Mutational analysis of a minibinder against a DUF3247 domain-containing protein

Target, a DUF3247 domain-containing protein from Gammaproteobacteria: MTEAPQHLYTRQADIARMEALIQQLPDEVSVEIQLADGGSITGTVPARPTVQVFRDADGHEGFNAVVRIDDSKRPNVVHYLWLDRIATVTVLGSS

Starting binder, 64 residues: MKYIYYKIIVGGKSIEFYINLTKSIDIEELEELTKKIKDLSESDRKIVEDQFEIILELFKSENQ

The binder initially met the target through its first strand and second helix. Binder strand residues Y5 to I8 ran along target strand Q52 to R55. The helix lay across target loop residues A47 and R48 and a largely hydrophobic surface that included F54, V66, Y80 and W82.

All structures and outcomes here were computed rather than measured, and real binding may differ. Each design was made from, and compared with, the best design up to that point, called the reference.

1. I8->N/Q51->Y/E62->F versus the starting reference gave the reference a large advantage in predicted binding. Binder I8 had rested on target Q52, binder Q51 had hydrogen-bonded to target Q52 and the R48 backbone, and binder E62 to target W82. The variant could not be placed reliably. A bulky ring may have fitted poorly where glutamine had been, but the mutations were not tested separately.

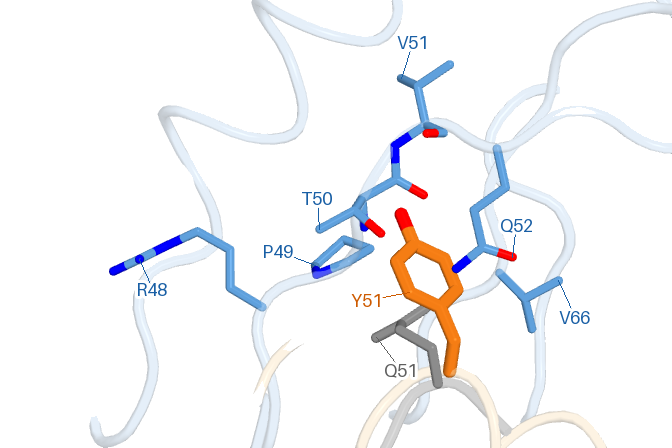
Q51->Y overlaid on the reference pose near target R48 to Q52 and V66, with the old side chain gray, the new one orange and target residues blue. In every panel, a dashed line is a polar contact in that particular model; the text counts only contacts that most of the models share.

2. Y5->W/Q51->N was expected to leave the strength of the complex about unchanged, and was not kept. Binder W5 preserved the backbone pairing with target R55 and spread over target V53, F54 and E61, but lacked the tyrosine's additional hydrogen bond to R55. The shorter binder N51 still bonded to target Q52, though no longer to R48. Gains and losses may have cancelled.

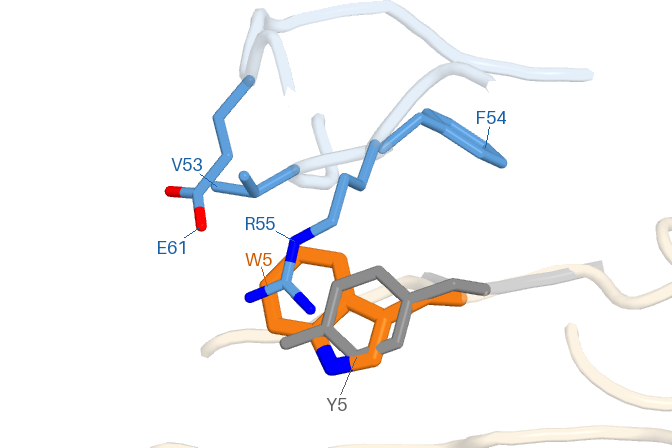
Y5->W beside target V53, F54, R55 and E61.

3. Following I55->T, the binder was predicted to hold the target about as tightly as the reference, which stayed in place. Binder I55 had lain against target F54 and V66. Threonine kept the F54 contact and exchanged V66 for a hydrogen bond to target Q52. Its branched shape and hydroxyl plausibly suited this border between nonpolar and polar surface.

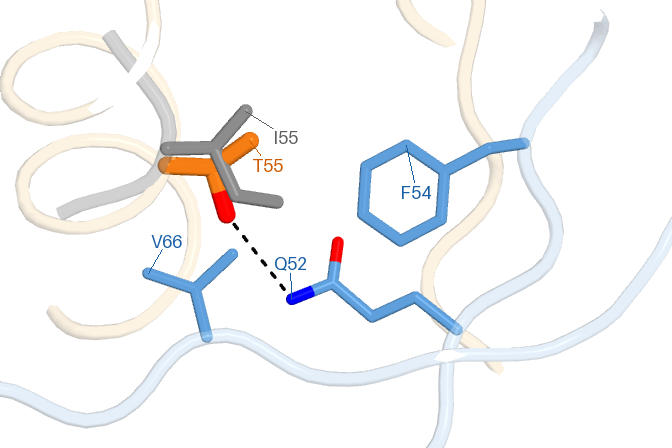
I55->T with target Q52, F54 and V66.

4. With Y5->W/Y6->F, the design ranked above the reference in predicted binding and replaced it. Binder W5 covered target V53, F54, R55 and E61, whereas tyrosine had engaged only R55, partly through hydrogen bonds. Binder F6 stayed on target F54 but left Q52. Binder I9 gained a backbone hydrogen bond to target Q52 and contact with V53, while binder Q51 lost its bond to target Q52. Broader nonpolar contact may have outweighed the lost bonds.

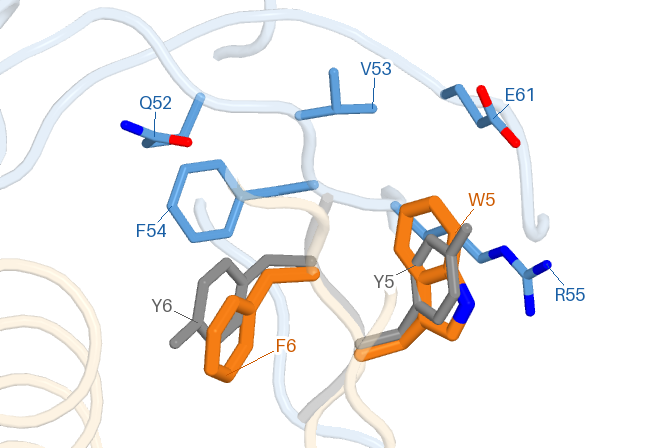
Y5->W/Y6->F along target Q52 to R55 and E61.

5. Q51->N versus the reference gave the variant the advantage in modelled binding, and it was carried forward. Binder Q51 had only grazed the target, whereas N51 hydrogen-bonded to target Q52 and the R48 backbone and rested on P49. Binder I9 now paired with the backbone of target V51 and touched V51 and F63, although some contacts with target Q52 and V66 were lost. This sequence differed from design 2 only by Y6->F, suggesting that phenylalanine helped the shorter amide pay off.

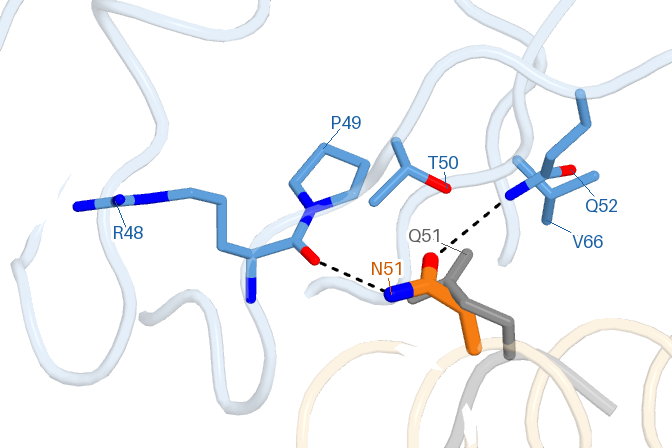
Q51->N among target R48, P49, T50, Q52 and V66.

6. W5->V/I55->K/E62->Q was expected to weaken the complex greatly and was discarded. No dependable binding geometry emerged. Valine probably could not cover the target surface from V53 to R55 as binder W5 had, and lysine put a charge where binder I55 had met target Q52 and F54. Binder E62 had made no consistent contact in the reference.

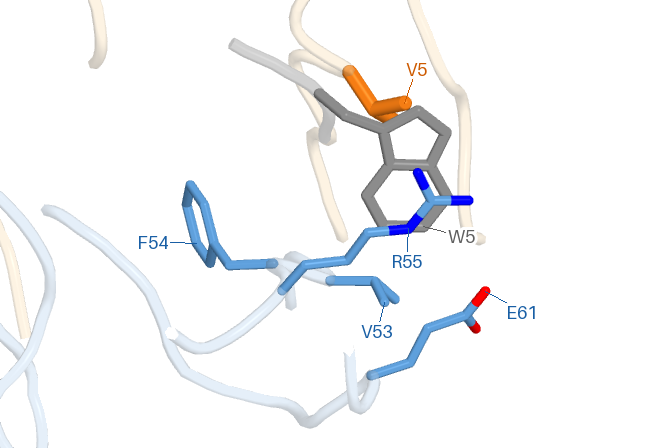
W5->V overlaid on the reference pose, with target V53, F54, R55 and E61.

7. Following I47->D/I55->H/E57->M, the binder was predicted to bind far less tightly, and the reference stood. Binder I47 had brushed target R48 and T50, binder I55 had contacted target Q52 and F54, and binder E57 had leaned on target Y80. The variant's placement was uncertain, so a poor fit of the polar histidine ring was only one possible cause.

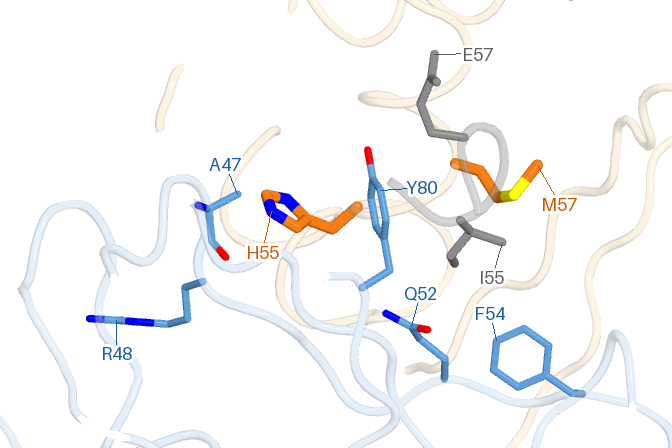
I55->H/E57->M overlaid on the reference pose, with target A47, R48, Q52, F54 and Y80.

8. With L58->V/F59->S/N63->S, the design ranked alongside the reference in computed binding and was not adopted. Binder V58 kept target Y80 and W82 but fell short of V66, and binder S59 gave up the phenylalanine's contacts with target E3, F54 and W82. Binder I9 also lost its packing against target V51 and F63. In possible compensation, binder S63 and K2 settled against target E3, and binder Y3 paired with the backbone of target M1 and E3.

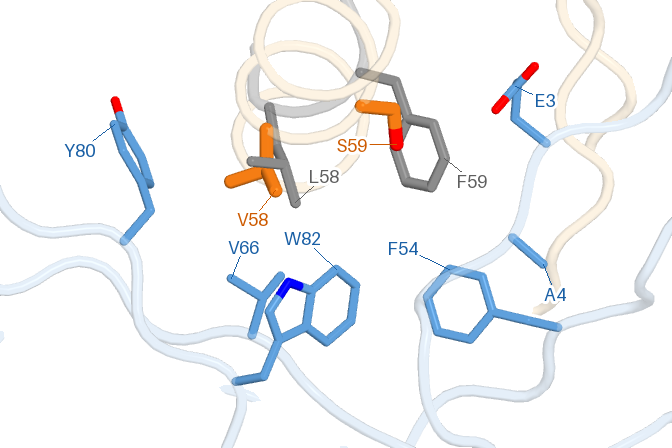
L58->V/F59->S near target E3, F54, V66, Y80 and W82.

9. I47->S/N51->K/F59->M versus the reference went heavily to the reference in predicted binding. Binder K51 merely lay on target T50, without the asparagine's hydrogen bonds to target R48 and Q52. Binder M59 kept target E3 and W82 but lost F54, and binder S47 made no lasting contact. Binder I9 came away from target V51 and V53, while binder E62 gained a bond to target W82. The long lysine may have disrupted both the polar site and the neighbouring strand pairing, although it was not tested alone.

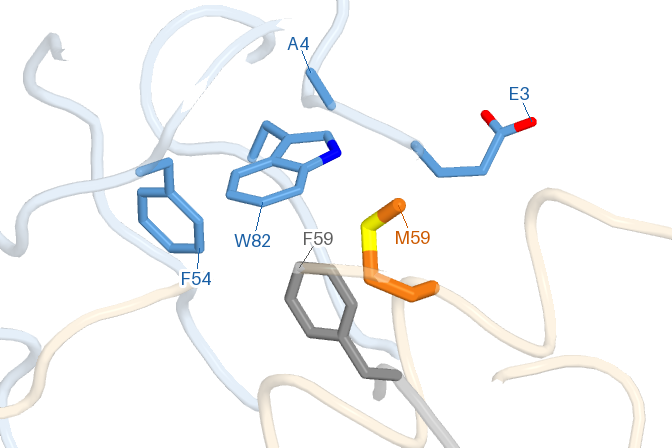
F59->M with target E3, A4, F54 and W82.

10. K7->M was expected to leave the complex about as stable as before, and lysine was retained. Both residues paired with the backbone of target V53 and lay against that residue. This position apparently worked through its backbone and long aliphatic stem, with little need for the charge.

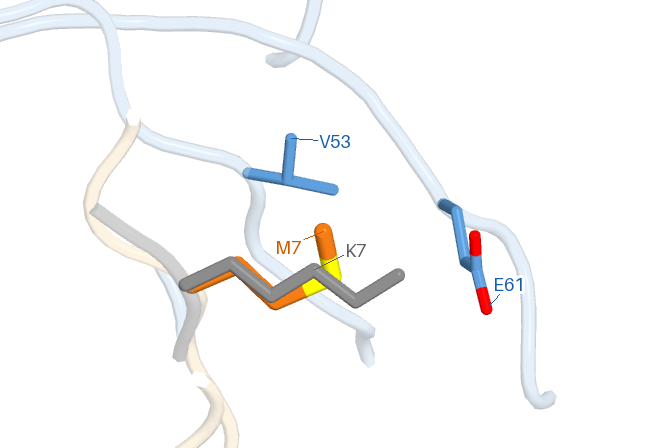
K7->M beside target V53 and E61.

11. Following I4->L/E42->K/L58->F, the binder was predicted to bind more tightly and became the reference. Binder F58 met the same target residues as leucine, V66, Y80 and W82, but its ring may have filled this aromatic patch better. Binder L4 only skimmed the target, and binder position 42 had no regular contact before or after. Elsewhere, binder Y3 paired with the backbone of target M1 and E3, binder K7 formed a salt bridge with target E61, and binder I9 left target F63. No single mutation could be credited.

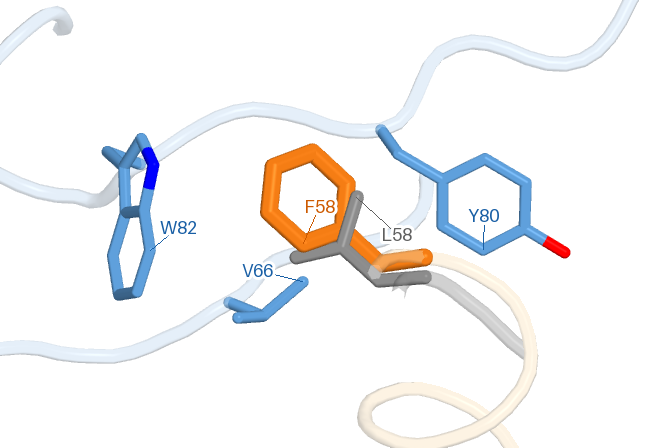
L58->F with target V66, Y80 and W82.

12. With K7->Y/I8->S/F59->K, the design ranked far below the reference as a predicted binder and was dropped. Binder Y7 still touched target V53 but lost the backbone pairing with it and the salt bridge to target E61. Binder K59 kept target F54 but lost P5 and W82. The binder shifted, and its Y3 separated from target M1 and E3. New hydrogen bonds, including those from binder S8 to target T50 and Q52, apparently did not make up for the disturbed strand pairing.

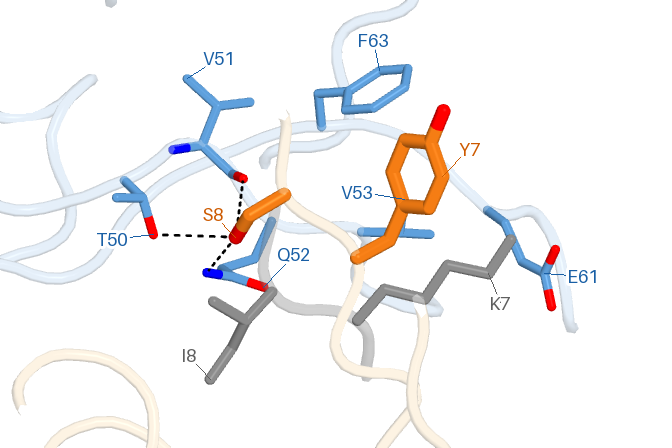
K7->Y/I8->S near target T50 to V53, E61 and F63.

13. M1->S/Y3->F/I9->L versus the reference favored the variant in computed binding, and all three mutations were kept. Binder S1 and F3 made the same backbone bonds to the target's N-terminus as their predecessors. Binder L9 preserved the hydrogen bonds to target T50 and V51 and the packing against V51 and V53, and also reached target F63. Leucine branches farther from the backbone than isoleucine, which may have suited this nonpolar patch, though its effect was not isolated.

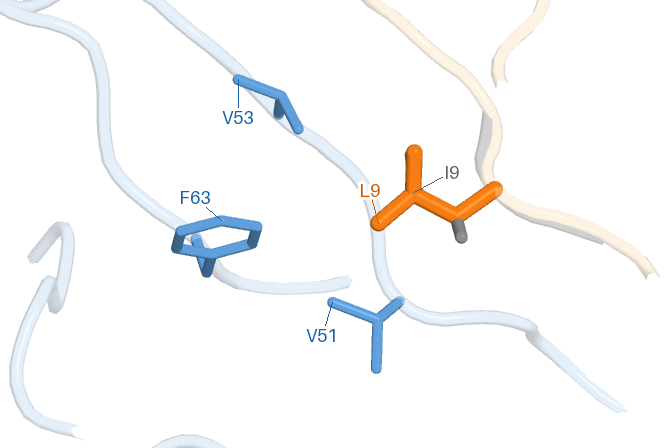
I9->L with target V51, V53 and F63.

14. Y18->V/L21->V/I54->T was expected to make little difference to the strength of the complex and was not retained. The valines gave up a faint contact of binder Y18 with target T2 and the contact of binder L21 with target E3. Binder T54 met target V66, R68 and Y80 as isoleucine had, and binder N51 added a bond to the target T50 backbone. A smaller branched residue seemed adequate on this partly polar surface.

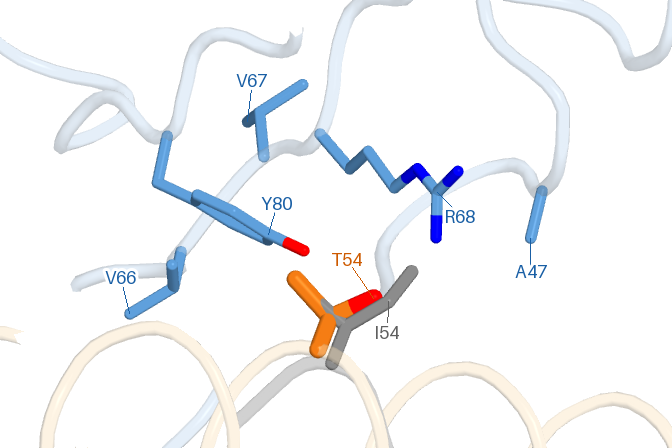
I54->T near target A47, V66, R68 and Y80.

15. Following L21->V/I54->T/I55->T, the binder was modelled to bind about as tightly as the reference, which was kept. Binder V21 again lost target E3, and binder T54 preserved the isoleucine's contacts. Binder T55 stayed on target F54, left V66 and hydrogen-bonded to Q52, while binder N51 switched from target Q52 to the T50 backbone. Binder I8 and I47 gained packing against target Q52 and T50, respectively. The contacts appeared to rearrange without net gain.

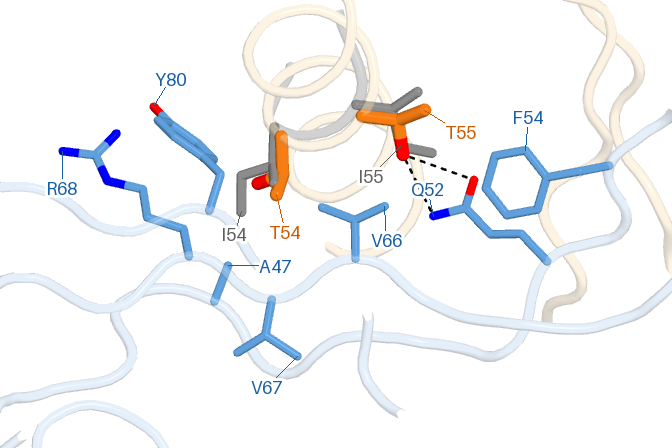
I54->T/I55->T with target Q52, F54, V66, R68 and Y80.

16. With I55->T/L56->A, the design fell far below the reference in predicted binding and was set aside. It found no well-defined position on the target. Binder I55 had touched target Q52, F54 and V66, but threonine had been tolerated there in designs 3 and 15, which cast suspicion on L56->A or the combination. Binder L56 had no persistent target contact, so the interface did not explain the loss; it may have supported the binder's own fold.

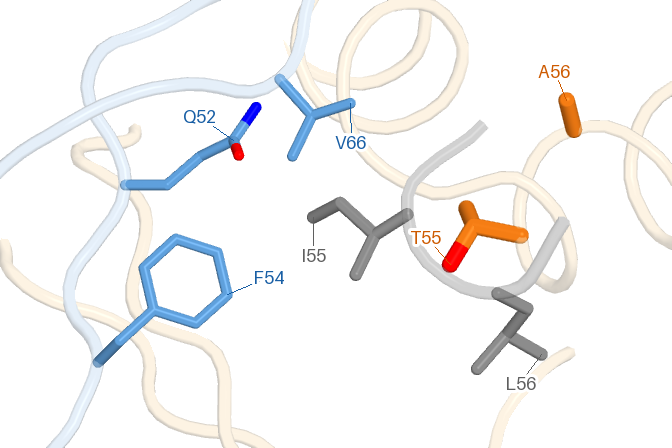
I55->T/L56->A overlaid on the reference pose, with target Q52, F54 and V66.

17. I8->A/I55->Y/E57->F versus the reference left the reference far ahead in predicted binding. No trustworthy arrangement of the complex was obtained. Large rings replaced binder I55, against target Q52, F54 and V66, and binder E57, against target Y80, and may have crowded the helix off the surface. Binder I8 had only brushed target T50 and V51, but a cost from shortening it could not be excluded.

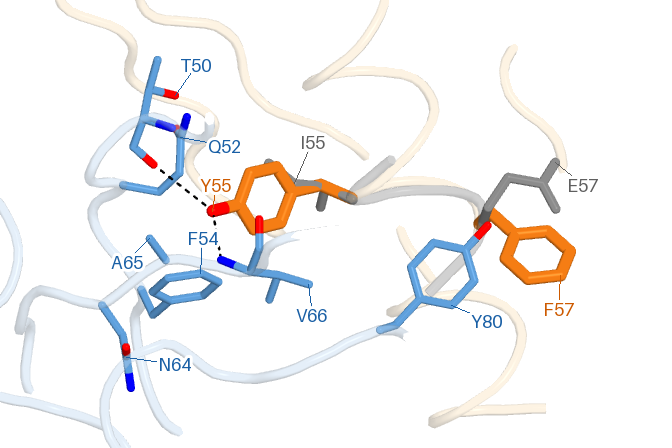
I55->Y/E57->F near target Q52, F54, V66 and Y80.

Design 13 was the best overall, with a confidently modelled interface and far better predicted binding than the start. Its sequence was: SKFLWFKILVGGKSIEFYINLTKSIDIEELEELTKKIKDLSKSDRKIVEDNFEIILEFFKSENQ

It carried M1->S/Y3->F/I4->L/Y5->W/Y6->F/I9->L/E42->K/Q51->N/L58->F.

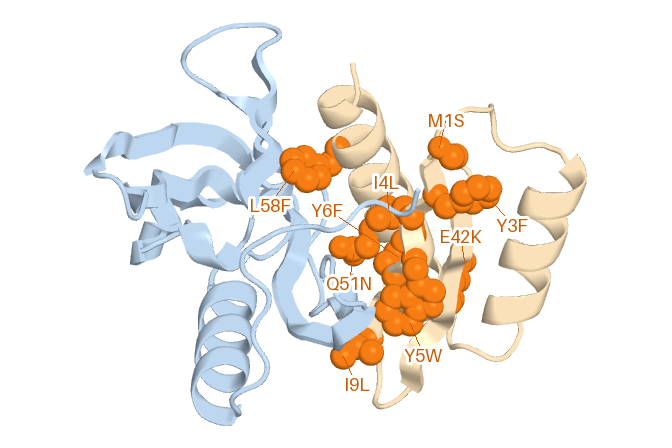
The final complex, with the target pale blue, the binder pale orange and side chains that differ from the start as orange spheres.

The predictions favored a binder strand paired with the target backbone, through binder positions 1 and 3 at the target's N-terminus and positions 7 and 9 at target V53 and V51. Along it they favored a broad aromatic at binder position 5 over target V53 to R55, phenylalanine at 6 against target F54, a long side chain such as lysine or methionine at 7, and leucine at 9 toward target V51, V53 and F63.

On the binder helix, they favored a short amide at 51 to bond with target R48 and Q52, and compact branched residues at 54 and 55, where isoleucine and threonine could both serve. The best design set phenylalanine at 58 against target V66, Y80 and W82 and at 59 against target P5, F54 and W82, although one design with smaller residues there tied its reference. The predictions disfavored designs with tyrosine or lysine at binder position 51, charged or ring-bearing residues at 55, alanine at 56, or disrupted strand pairing, with the caveat that each of these came alongside other mutations.